A nanobody on the helical face of a Deinococcus protein

The surface covered by this nanobody is made of two helical stretches and the loop that links them, with nonpolar side chains set among polar and charged ones. It belongs to a glyoxalase-related protein domain-containing protein from Deinococcus, and the sequence used may be just one domain. Every structure and effect on binding described here comes from computation, so each is a plausible estimate and none is a measurement.

Target sequence: MNSDPQSVRDVKARARAIHDELKRQGHADVAYGNCLHQVAVQDGYRNWHTYSAKLRADAGLSKVKRTA

Starting nanobody: QVQLQESGGGLVQAGGSLRLSCAASGTLDDMISEGWYRQAPGKERELVASILFGIMLSYADSVKGRFTISRDNAKNTVYLQMNSLKPEDTAVYYCAVVIAGRGSYRDLRSYWGQGTQVTVSS

Folding the sequences together gives this model.
Amino acid sequence: MNSDPQSVRDVKARARAIHDELKRQGHADVAYGNCLHQVAVQDGYRNWHTYSAKLRADAGLSKVKRTA
Amino acid sequence: QVQLQESGGGLVQAGGSLRLSCAASGTLDDMISEGWYRQAPGKERELVASILFGIMLSYADSVKGRFTISRDNAKNTVYLQMNSLKPEDTAVYYCAVVIAGRGSYRDLRSYWGQGTQVTVSS
Repeated sequence: MNSDPQSVRDVKARARAIHDELKRQGHADVAYGNCLHQVAVQDGYRNWHTYSAKLRADAGLSKVKRTA
Repeated sequence: QVQLQESGGGLVQAGGSLRLSCAASGTLDDMISEGWYRQAPGKERELVASILFGIMLSYADSVKGRFTISRDNAKNTVYLQMNSLKPEDTAVYYCAVVIAGRGSYRDLRSYWGQGTQVTVSS
């Protein structure tokens, strides 16, 4: 069962769409992990591990709201 | 909208060199790939060289060591330096880019140039 928050799933879907298109164009040696890494870099993070940790942390914080 | 204009093709003797240019104009959001493809008569179009995510270089085995892809960011231009040309390099060469719309992975768009002929005589 996929327990990823929606934000993580959205980024993974982005990487998958890129991977599929690059393979369609003949980039046979591009791995999905390369695409995940580059999506993370494009979004301002060092790698996918750091980016996904941030996304998971933010999803946890969005379930806790502060009211004045 | 992105427009691509190839130049630099022509007739050259075997062993010679050519430099192809692909000037891009228009809105370039997130660049996924930019590359050169070629199609010889009676053959399928094939990838020759590419720059993935602005940093990862890839080459077809048949051109490794002879062709070099590069980019001038200030001019939004991608180059293909072709050295030690062989008759089997004869083809129409196409420039292509894949971009994503801002924040939208469902908006992957491919743009192609009209092609430039490279003919290598023996």

Numbering runs sequentially along each chain, without an antibody numbering scheme. On the target, the first helix presents R14, A17, I18, E21, L22, R24 and Q25, the loop carries G26, H27, D29 and V30, and the second helix offers N34, C35, Q38, Q42 and D43.

In the starting model, the nanobody's CDR3 lies along the first helix, and I32 of CDR1 rests on target I18. CDR2 reaches from the loop to the second helix. The framework also takes part, with Y37 hydrogen-bonded to target Q25 and L47 against target H27. Each variant is made from the baseline, the best design up to that point, and compared with it. All edits are to the nanobody.

Predicted binding by the F53Y variant trails that of the baseline. In CDR2, F53 sits among target I18, L22, C35 and Q38, a largely nonpolar pocket between the helices. Tyrosine adds a hydroxyl to the tip of the ring, and burying that group without a partner may be costly. The variant has no reliable pose in which to check this, and phenylalanine stays.

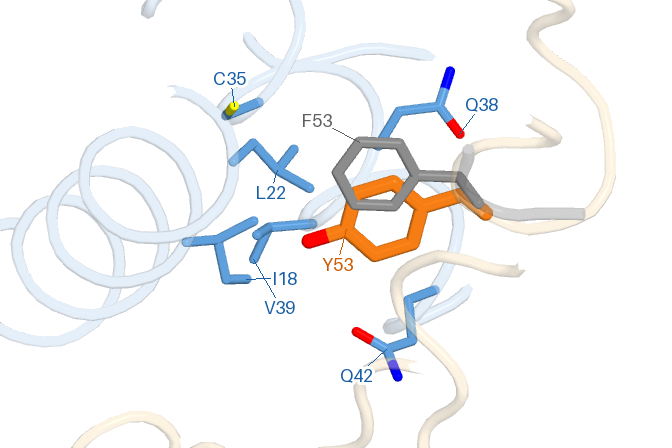
F53Y beside target I18, L22, C35, Q38, V39 and Q42, with the old side chain in gray, the new one in orange and target residues in blue. Throughout, dashed lines are the polar contacts of just the one model drawn; a bond that most other predictions lack is treated as absent in the text.

Modelled binding strength for the S50I variant is lower than for the baseline. S50, in CDR2, forms a hydrogen bond with target H27. Isoleucine cannot make that bond and needs more room, either of which could explain the loss, though the model settles on no clear placement. Serine is retained.

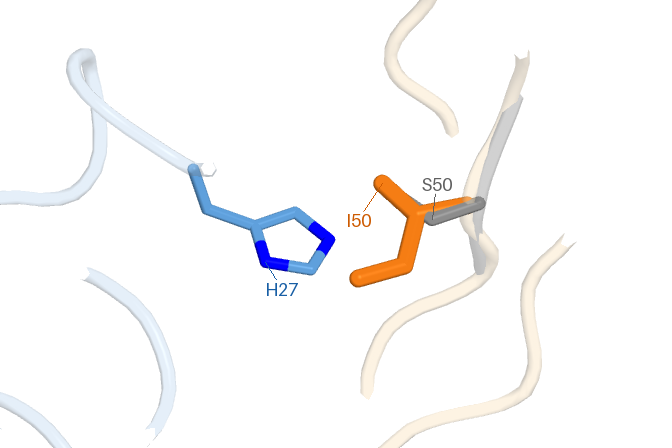
S50I overlaid on the baseline's pose, next to target H27.

For the F53W variant, the computed verdict is beneficial. Tryptophan keeps the contacts with target L22, C35 and Q38 and exchanges I18 for V30, so its broader ring may cover the pocket more fully. Elsewhere, the nanobody's A100 takes up target I18, both D30 and the A100 backbone form hydrogen bonds to target Q42, and L52 leaves target L22. This variant becomes the baseline.

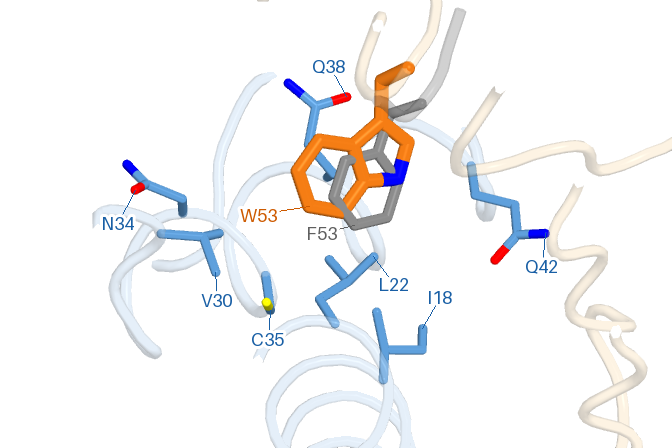
F53W among target I18, L22, V30, N34, C35, Q38 and Q42.

Following R102N, the nanobody is expected to bind more weakly. In CDR3, R102 lies against target Q42 while its backbone forms a hydrogen bond with target R14. Asparagine could in principle keep a backbone bond, so the loss may reflect its shorter reach or a change in loop shape. No dependable pose distinguishes these possibilities, and the edit is dropped.

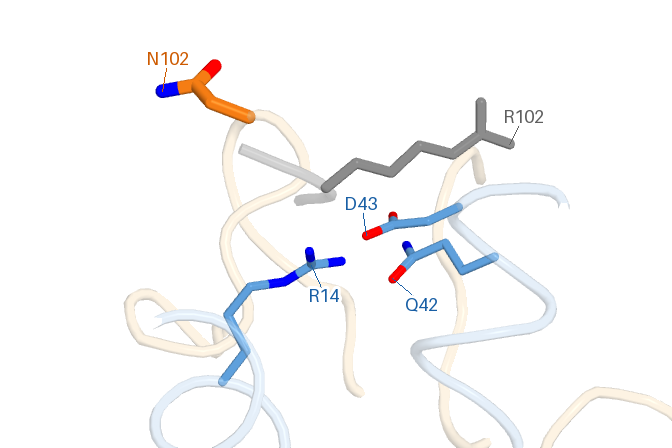
R102N overlaid on the baseline's pose, with target R14, Q42 and D43.

With S58K+S104P+S110N, the nanobody is predicted to bind more tightly. In CDR2, S58 only grazes target D29, whereas lysine forms a salt bridge with it and lies against H27. In CDR3, proline gives up the faint contact of S104 with target R14, and asparagine replaces the hydrogen bonds from S110 to target E21 and Q25 with light touches on those residues and R24.

The surrounding contacts shift too. The nanobody's M31 backbone bonds to target Q42, S33 bonds to Q25, and L52 returns to L22, while the D30 hydrogen bond and the A100 contacts gained earlier disappear. This comparison cannot credit any single edit, and all three are carried forward.

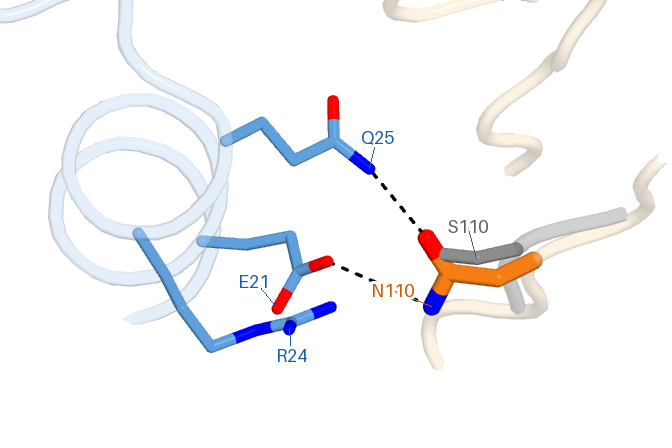
S110N near target E21, R24 and Q25.

The S50W variant binds the target far worse in the prediction. In the baseline, S50 both touches target H27 and hydrogen-bonds to it. Tryptophan is probably much too large for so close an approach, although its placement is uncertain. The baseline stands.

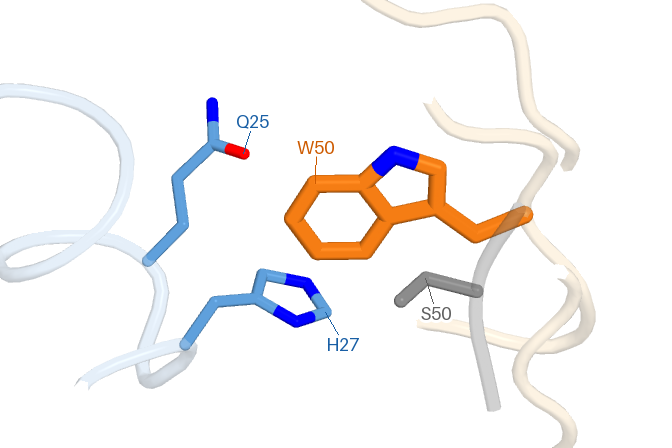
S50W with target Q25 and H27.

Computed binding by the D30P+L52H variant falls far behind that of the baseline. D30, in CDR1, rests on target Q42, and L52, in CDR2, lies against target L22 and H27. Proline restricts the backbone, while histidine brings a polar ring to a site held by a nonpolar chain. Either could be harmful, and without a trustworthy pose or separate variants the blame cannot be divided. Neither is kept.

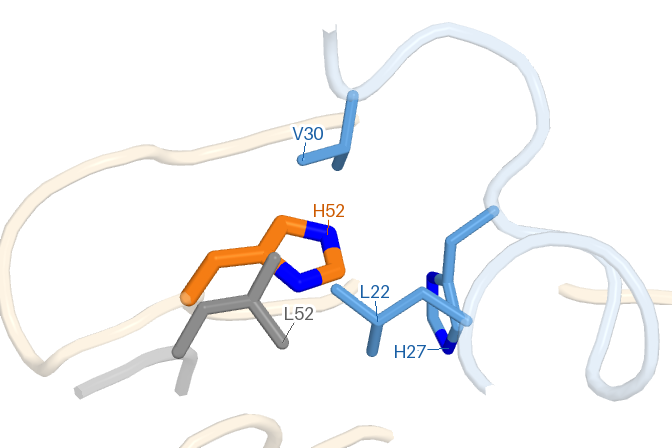
L52H beside target L22, H27 and V30.

Predicted binding strength for S50I, now made on the newer baseline, is far lower than without it. The serine's hydrogen bond to target H27 is again forfeited, and again no convincing pose emerges. Since both isoleucine and tryptophan fare poorly, the position seems to need a small side chain, a hydroxyl, or both. S50 remains.

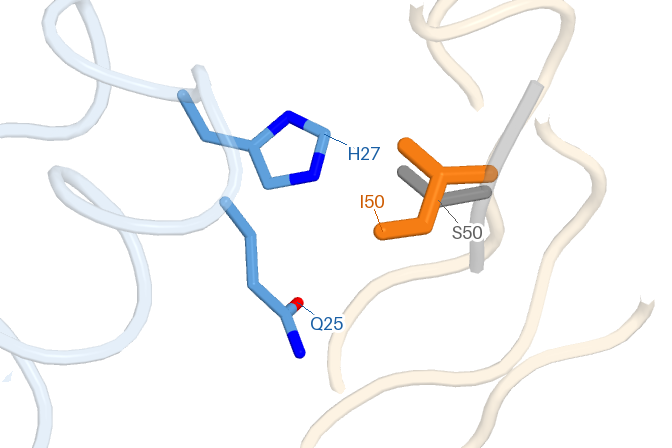
S50I near target Q25 and H27.

The modelled effect of M56T is inconsequential. By this stage M56, in CDR2, only brushes target N34, and the shorter threonine has no lasting contact. The nanobody's L52 also loses target L22, and W53 loses V30, with no evident cost. Position 56 appears peripheral, and the baseline keeps methionine.

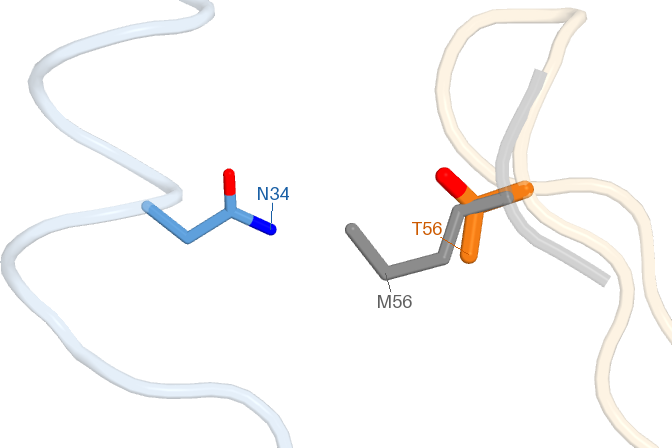
M56T next to target N34.

Following K58S, the nanobody is expected to bind about as strongly as before. Restoring serine removes both the salt bridge to target D29 and the contact with H27. An exposed ion pair often yields little because water already solvates both charges well, which may be the case here. The earlier gain from three edits therefore seems not to depend on lysine, though K58 stays in the baseline.

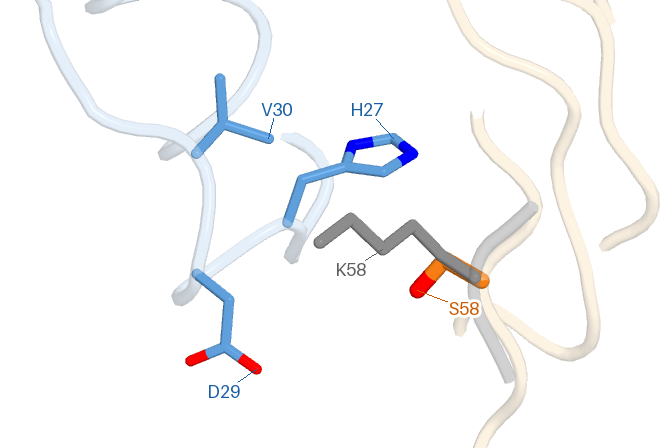
K58S with target H27, D29 and V30.

With M31N+N110F, the nanobody appears in the model to bind far less tightly. M31, in CDR1, bonds to target Q42 through its backbone, and N110 lightly touches target E21, R24 and Q25. Phenylalanine may be too bulky and nonpolar for that polar patch, or replacing methionine may unsettle CDR1. The pose is too uncertain to say, and both edits are discarded.

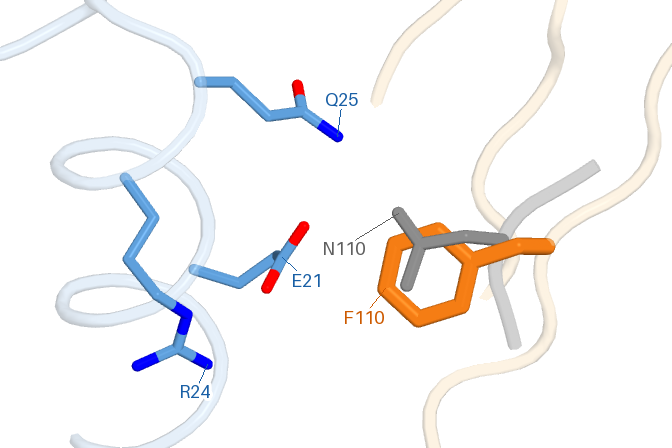
N110F beside target E21, R24 and Q25.

The L52I variant is predicted to bind the target worse. Isoleucine touches the same target residues as leucine, L22 and H27, but the hydrogen bond from framework Y37 to target Q25 is lost. Branching closer to the backbone may shift the fit enough to disturb that bond, which suggests that shape matters here as well as nonpolar character. Leucine is kept.

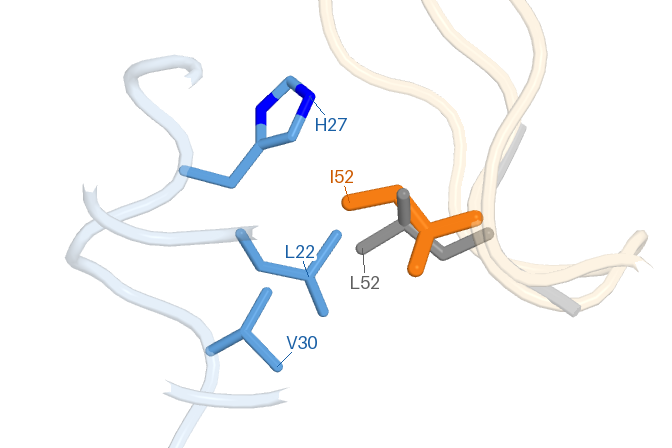
L52I against target L22, H27 and V30.

Modelled binding by the W53F+I55G+K58S variant resembles that of the baseline. Phenylalanine returns to target I18 in place of V30 and keeps L22, C35 and Q38. Glycine removes the slight contact of CDR2 residue I55 with target Q38, and serine at 58 loses the salt bridge and only skims H27. The M31 backbone bond to target Q42 also goes. Tryptophan's advantage may thus depend on its surroundings, or another edit may offset its removal. The baseline is unchanged.

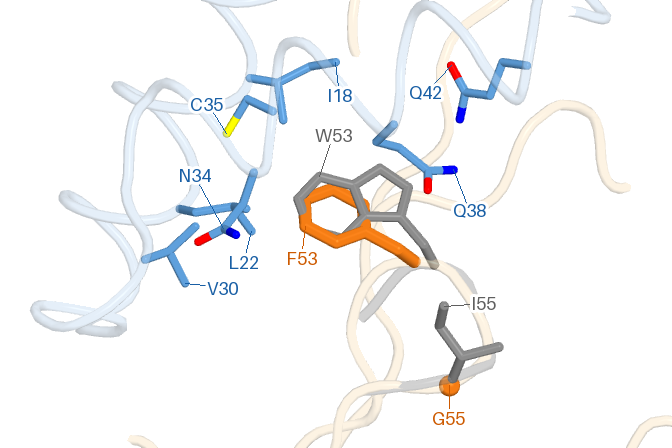
W53F and I55G with target I18, L22, V30, N34, C35, Q38 and Q42.

Computed binding strength for the D30N+Y105R variant is higher than for the baseline. Asparagine at 30 touches target Q42 more lightly than aspartate does. In CDR3, Y105 has no steady contact by now, and arginine only grazes target R14, a residue of like charge. These contacts do not explain the gain. The edits together make the nanobody more positive, but neither is tested alone, and both enter the baseline.

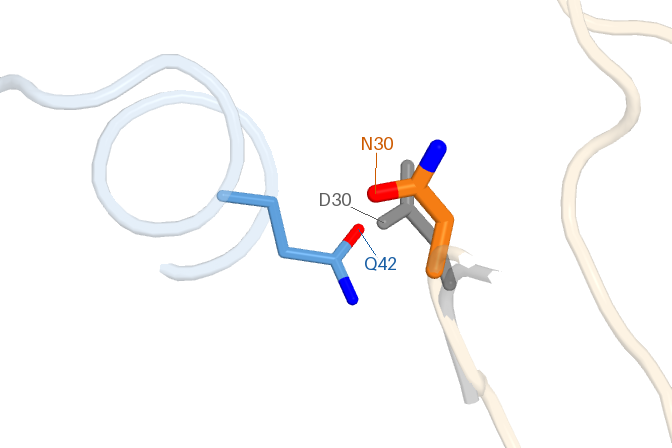
D30N near target Q42.

The predicted verdict on R106K is neutral. In CDR3, R106 lies against target R14 with their positive charges close together. Lysine keeps the contact without that close approach of charges, yet brings no clear benefit. Either long, basic side chain seems acceptable, and arginine stays.

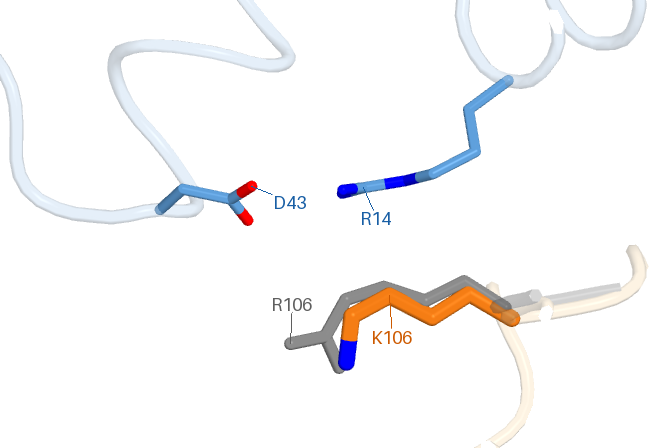
R106K with target R14 and D43.

Following V98L, the nanobody is predicted to bind more strongly. In CDR3, V98 scarcely reaches target E21 and Q25, whereas the longer leucine rests on E21, whose side chain offers a nonpolar stem below its charged tip. The nanobody also gains contacts from I32 to target L22 and from S50 to H27, along with a hydrogen bond from N110 to E21, while the S33 bond to Q25 is lost. Filling a small gap plausibly lets the neighbors settle closer, and the edit is kept.

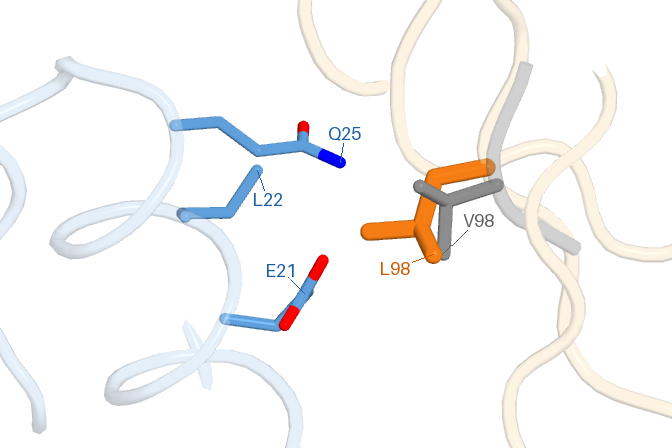
V98L beside target E21, L22 and Q25.

This last baseline is the best design overall, carrying D30N+F53W+S58K+V98L+S104P+Y105R+S110N. Its predicted binding is far better than that of the starting nanobody, although the modelled interface is only moderately certain.

Final nanobody: QVQLQESGGGLVQAGGSLRLSCAASGTLDNMISEGWYRQAPGKERELVASILWGIMLKYADSVKGRFTISRDNAKNTVYLQMNSLKPEDTAVYYCAVLIAGRGPRRDLRNYWGQGTQVTVSS

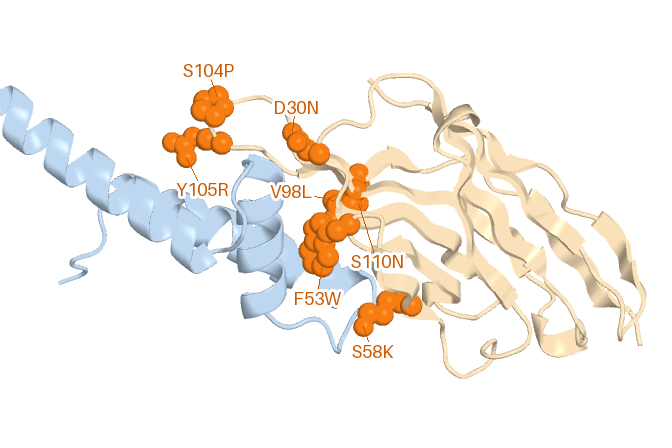
The whole final complex, with the target in pale blue, the nanobody in pale orange and the side chains that differ from the start as orange spheres.

On this target, the predictions favor nonpolar cover for the first helix and the pocket beside it, bordered by close-fitting polar contacts. Nanobody position 53 suits an aromatic ring against target L22, C35 and Q38, with tryptophan preferred in the one direct comparison with phenylalanine. Leucine is favored at 52, against target H27, and at 98, against target E21. The nanobody's I32 and L108 complete the cover of the helix, though neither is varied.

At the border, the models favor a small serine at 50 for its bond to target H27, and arginine over asparagine at 102. The final interface also uses hydrogen bonds from Y37 to target Q25, from N110 to target E21 and Q25, and from the M31 backbone to target Q42. Positions 56 and 58 appear tolerant, and 106 accepts lysine even though its arginine forms a salt bridge with target D43 in the final model. The predictions argue against bulk at 50, isoleucine at 52 and tyrosine at 53, and against D30P+L52H and M31N+N110F as pairs.